# Mutations in a minibinder against a ParE-like toxin

The starting design is a 64-residue minibinder that lays two helices against its target, a ParE-like toxin domain protein from a bacterial type II toxin-antitoxin system. All structures and binding outcomes here are computed predictions, not measurements.

Target sequence: MSYKDSYHPRVKSDLKKIDIGAAREIHDIHVEIILKNPYVPEELYGDLKGVRSYHFKKNKVDYRIAYSINDNEKVIYFLMIGKRENFYEILRRRLT

Starting design: QNYNISDEEAERIKMQSIFYLYTQATKEEREAIDKKVDAMSKNQLVELKLAIMRGDDAKAEVLQ

In silico complex, binder last:
Amino acid sequence: MSYKDSYHPRVKSDLKKIDIGAAREIHDIHVEIILKNPYVPEELYGDLKGVRSYHFKKNKVDYRIAYSINDNEKVIYFLMIGKRENFYEILRRRLT
Amino acid sequence: QNYNISDEEAERIKMQSIFYLYTQATKEEREAIDKKVDAMSKNQLVELKLAIMRGDDAKAEVLQ
Repeated sequence: MSYKDSYHPRVKSDLKKIDIGAAREIHDIHVEIILKNPYVPEELYGDLKGVRSYHFKKNKVDYRIAYSINDNEKVIYFLMIGKRENFYEILRRRLT
Repeated sequence: QNYNISDEEAERIKMQSIFYLYTQATKEEREAIDKKVDAMSKNQLVELKLAIMRGDDAKAEVLQ
């Protein structure tokens, strides 16, 4: 049984900041990698425990994809997509 | 056709569809897509998902 993707409402605003080429790569490659192997990316610490962060680089830009796993429902809930800068600070505010 | 989906499922379809359409859209087109998709009924959202799954030109259909 495979995982289903689901998105925090603010991911729409995240994607508006990301160019078409990067958005396509995230959609076609990185989301699929996460759905296939959701436990491989490292779990975060402290107040972000339960959140995992997937890292990739495109055109010298470091990206992060934050998500949580609902294993009972087999759903990956994508919380935030963005560049490295201030990523975890913004993520904390989104989750409070 | 009349589909019976929950609000949660409709929101999931909306976000999945918006993400997909953004991969094929300029910044200007993304703004138009937002307006069109945000106004869609549950039935329209399901039809959009089906168009995407069939490989139809869903961006063109939304923006027409």

On the binder's first helix, F19 sits among target Y7, L15, I26, H27, V31 and I81. Around it, M15 rests on target Y7, P9, V11 and K12, Q16 hydrogen-bonds to target D5, Y22 lies against target K12, L15 and K16, and T23 meets target R24 and H27. On the second helix, R30 hydrogen-bonds to the target backbone, while E31, D34 and D38 form salt bridges with target K12 or K16. All mutations are in the binder, and the starting design is the first running best.

(1) F19H with Y22V gives far lower predicted affinity than the starting design. No reliable bound structure emerges, so the new contacts are unknown. A polar histidine probably suits the largely hydrophobic site of F19 poorly, and valine offers less surface than tyrosine to target K12, L15 and K16.

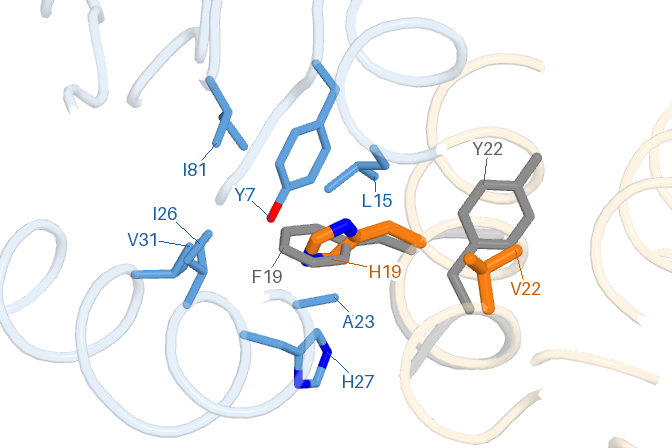
F19H and Y22V overlaid on the earlier pose near target Y7, L15 and H27, with old side chains gray, new ones orange and target residues blue. Here and below, any dashes link polar atoms that lie close in one sampled model; the text goes by what most predictions agree on, which may be fewer bonds.

(2) With R30T and D34F, predicted affinity is lower. The short threonine loses arginine's hydrogen bonds to the backbone of target L15 and I18, although binder Y22 takes them over. F34 lies against target K12 and K16 but cannot keep the salt bridge to K16. Either loss could contribute.

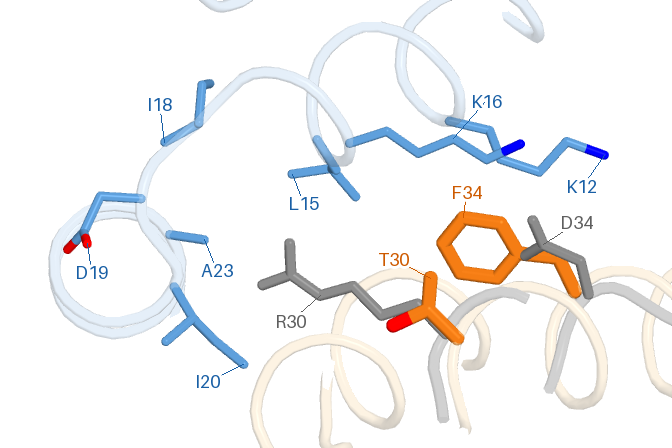
R30T and D34F beside target K12, L15, K16 and I18.

(3) T23W and A25V leave predicted affinity much lower, and the binder cannot be placed with confidence. T23 fits against target R24 and H27, whereas A25, in a binder loop, only grazes target I20. Crowding by the bulky tryptophan is a plausible cause.

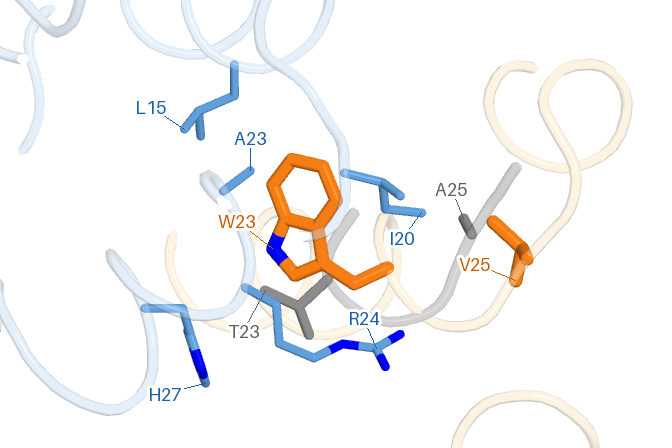
T23W and A25V near target I20, R24 and H27.

(4) The design carrying R30S and D34E has far lower predicted affinity. E34 forms salt bridges with target K12 and K16, but S30 loses the bonds to the target backbone. Binder E31 also gives up its bridge to target K16, and Y22 its contact with target K12. The added charge pairing apparently cannot offset these losses.

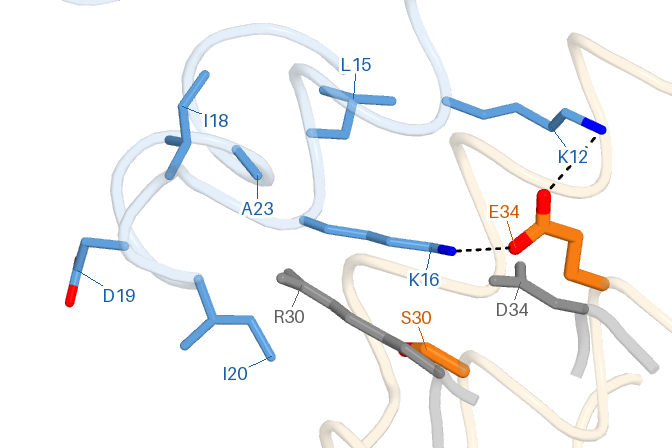
R30S and D34E with target K12, L15, K16 and I18.

(5) Y22F and T23V give higher predicted affinity, and this design becomes the running best. F22 keeps the contacts with target K12, L15 and K16, suggesting that the hydroxyl is dispensable. V23 retains threonine's contacts, including the backbone hydrogen bond to target R24, and adds target A23. Binder D34 gains a salt bridge to target K12. Neither mutation can be credited alone.

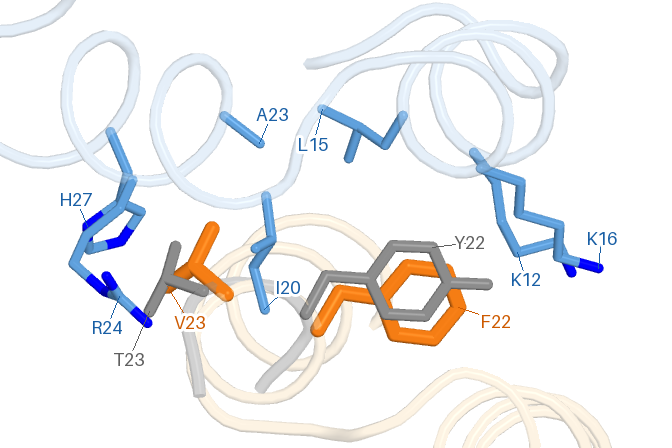
Y22F and T23V against target K12, L15, K16, A23, R24 and H27.

(6) After K14M and the reversion V23T, predicted affinity is higher again. Position 14 makes no steady target contact before or after, and T23 matches the contacts of valine, so the mutated sites do not explain the gain. Elsewhere, binder E31 now leans on target K16, and contacts present at the start return: F19 with target V31, and R30 with the backbone of target I18. The new running best carries K14M and Y22F.

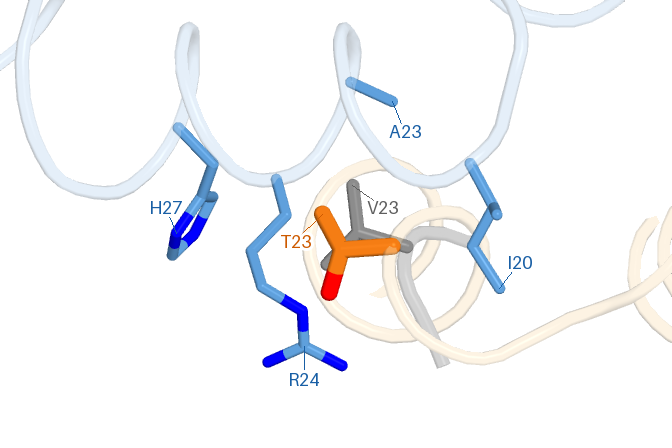
V23T beside target I20, A23, R24 and H27.

(7) Predicted affinity with F19L and D34A is far lower than that of the running best. Leucine reaches target L15 and H27 but loses Y7, I26, V31 and I81, probably leaving the hydrophobic site underfilled. A34 still touches target K12 but forms no salt bridges, although binder D38 gains one with that lysine.

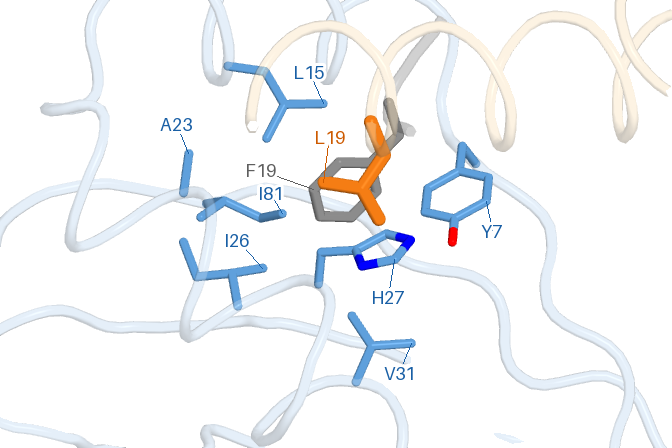
F19L among target Y7, L15, I26, H27, V31 and I81.

(8) Combining F22I with D34E makes predicted affinity much lower. E34 preserves the packing and salt bridges of aspartate, whereas I22 leaves target K12, L15 and K16 and only brushes target I20. Loss of the aromatic ring is therefore the likelier cause.

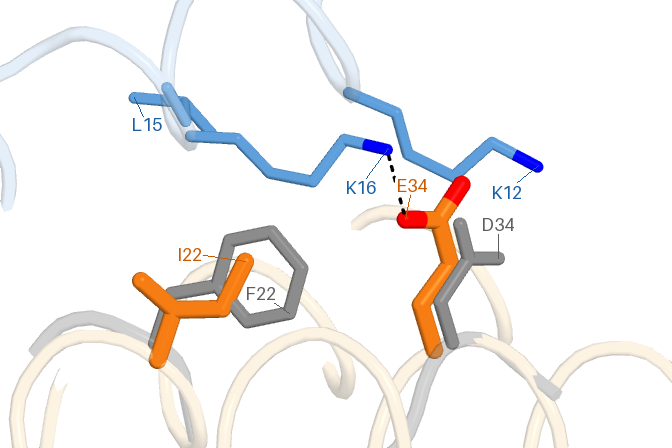
F22I and D34E next to target K12, L15 and K16.

(9) For F22K with A25V, predicted affinity is far lower, and no dependable binding pose is found. Lysine replaces a ring lying against target K12 and K16 with a positive charge that they would be expected to repel. A contribution from A25V, near target I20, cannot be excluded.

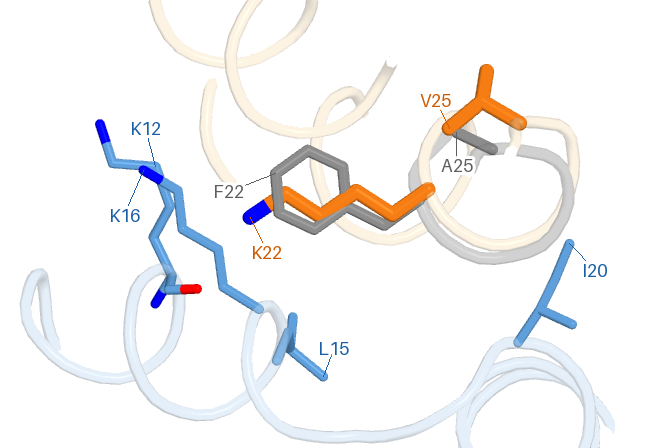
F22K and A25V overlaid on the earlier pose, with target K12, L15, K16 and I20.

(10) T23L and Q24N yield much lower predicted affinity. L23 keeps threonine's contacts, and position 24 remains at the fringe of the interface. However, binder F19 loses target V31, Y20 loses target H27, and F22 loses target L15. The larger leucine may be wedging these aromatic neighbours away from the surface.

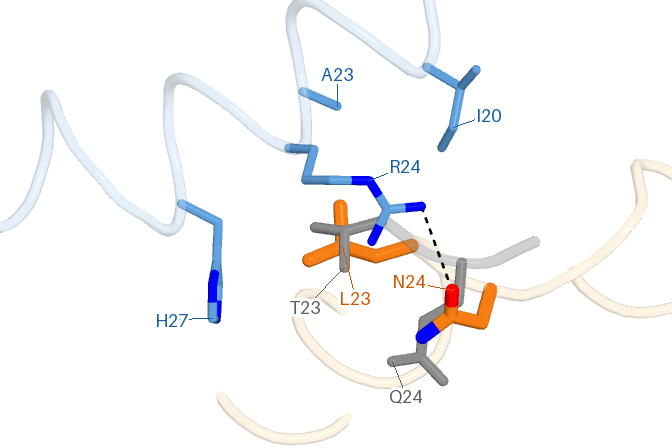
T23L and Q24N near target I20, A23, R24 and H27.

(11) With Y20R and R30Y, predicted affinity is lower. R20 still rests on target H27, but Y30 trades the backbone hydrogen bonds to target L15 and I18 for packing against target K16. Binder K27 picks up bonds to the backbone of target K16 and I18, apparently without making up for the loss of R30.

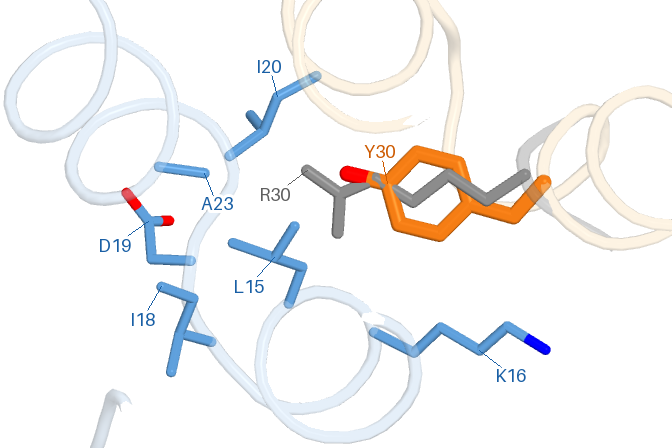
R30Y alongside target L15, K16 and I18.

(12) Y20F and D34S leave predicted affinity essentially unchanged, and neither is carried forward. F20 contacts target H27 as tyrosine does. S34 replaces the salt bridges to target K12 and K16 with a hydrogen bond to K12, while binder D38 pairs with that lysine. The charge at position 34 thus appears replaceable in this setting.

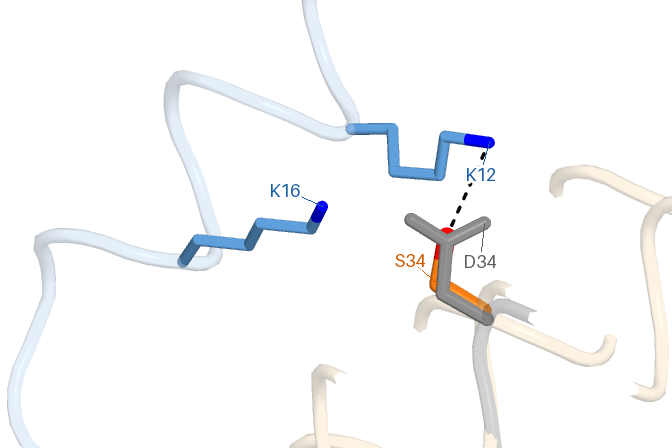
D34S with target K12 and K16.

(13) R12S paired with R30E has lower predicted affinity. S12 removes a positive charge close to target K4 but loses contact with target S6. Glutamate cannot donate arginine's hydrogen bonds to the backbone of target L15 and I18, and E30 only skims target K16. This loss probably outweighs any relief of repulsion.

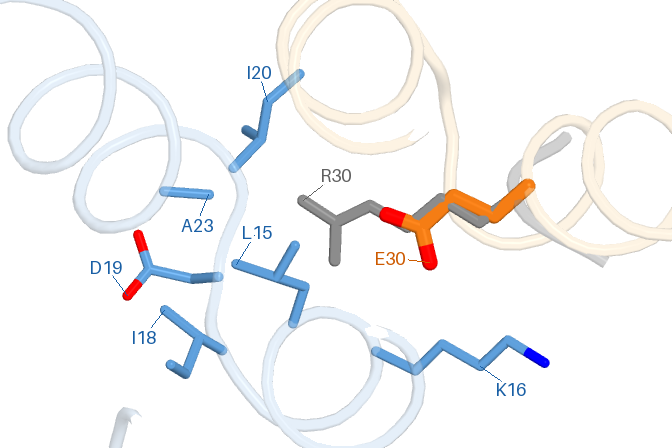
R30E near target L15, K16 and I18.

(14) Predicted affinity is far lower with F19Y and Q24I, and the modelled complex is too uncertain to assign contacts. Q24 only lightly touches target I20 and R24, so the more likely problem is the new hydroxyl at position 19, which would need room and a polar partner in a mostly hydrophobic site.

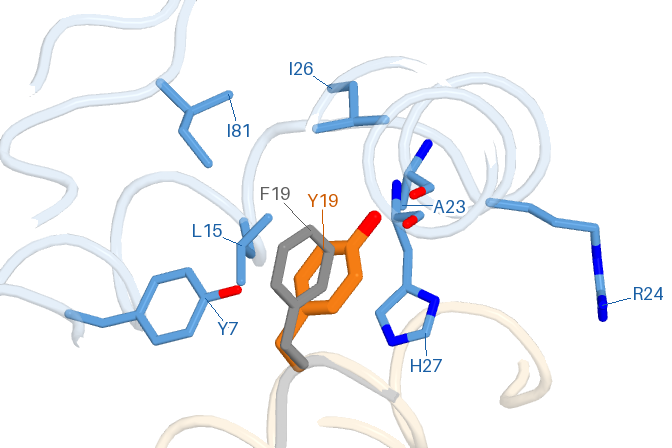
F19Y overlaid on the earlier pose among target Y7, L15, I26, H27 and I81.

(15) Q16Y and T23M result in much lower predicted affinity, again without a trustworthy pose. Tyrosine may be unable to reproduce glutamine's hydrogen bonds to target D5 and its backbone. Methionine may also be too large for the space beside target A23, R24 and H27, as tryptophan and leucine seem to be.

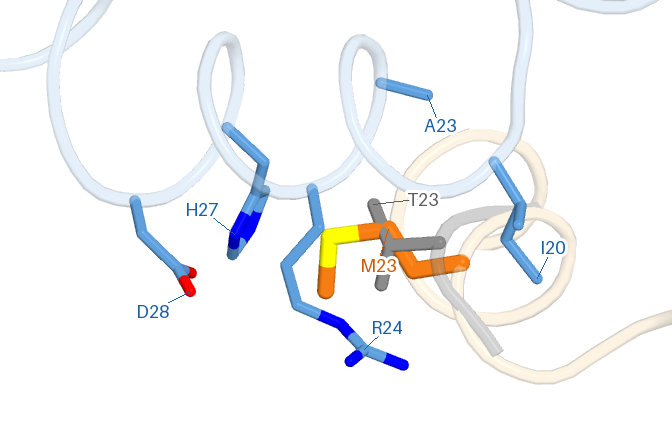
T23M beside target A23, R24, H27 and D28.

(16) The design with F19M and D34S has far lower predicted affinity. M19 keeps target Y7 and L15 but loses I26, H27, V31 and I81. S34 hydrogen-bonds to target K12 just as in design 12, where it is tolerated, which points to the missing phenyl ring as the main cause.

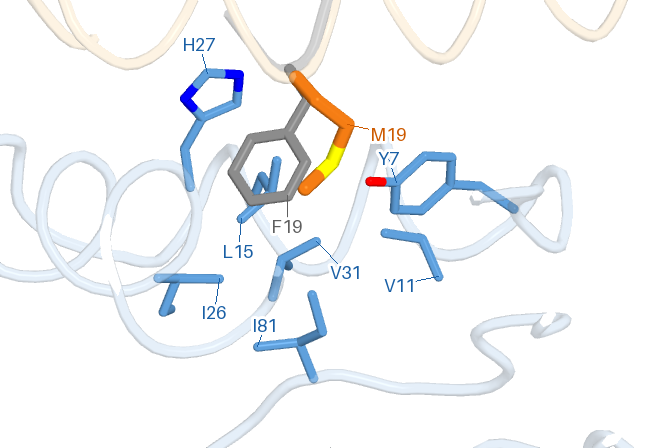
F19M among target Y7, L15, I26, H27, V31 and I81.

The best design overall is design 6, which differs from the start by K14M and Y22F. Its predicted affinity is far higher than that of the starting design, and its interface is modelled with confidence.

Final design: QNYNISDEEAERIMMQSIFYLFTQATKEEREAIDKKVDAMSKNQLVELKLAIMRGDDAKAEVLQ

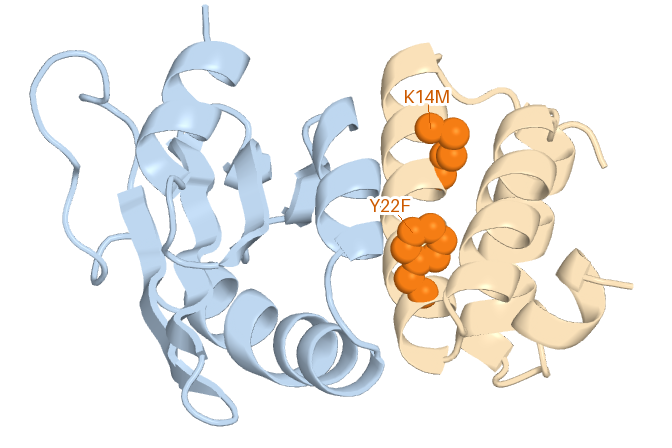
The final complex, with the target pale blue, the binder pale orange and side chains that differ from the start as orange spheres.

Against this target, the predictions favor a binder with phenylalanine at position 19, filling the site formed by target Y7, L15, I26, H27, V31 and I81, and another at 22, lying along target K12, L15 and K16. Position 23 suits a small branched residue such as threonine or valine, and position 30 an arginine that reaches the backbone of target L15 and I18. Binder M15 and Q16 extend the interface, and acidic residues on the second helix meet the target's lysines, though serine appears acceptable at 34. Methionine at 14 belongs to the best design but has no evident interface role.

The predictions disfavor designs with histidine, leucine, methionine or tyrosine at 19, valine, isoleucine or lysine at 22, a large side chain at 23, or any tested replacement for R30. Because every design changes two positions at once, these preferences are inferences from recurring patterns.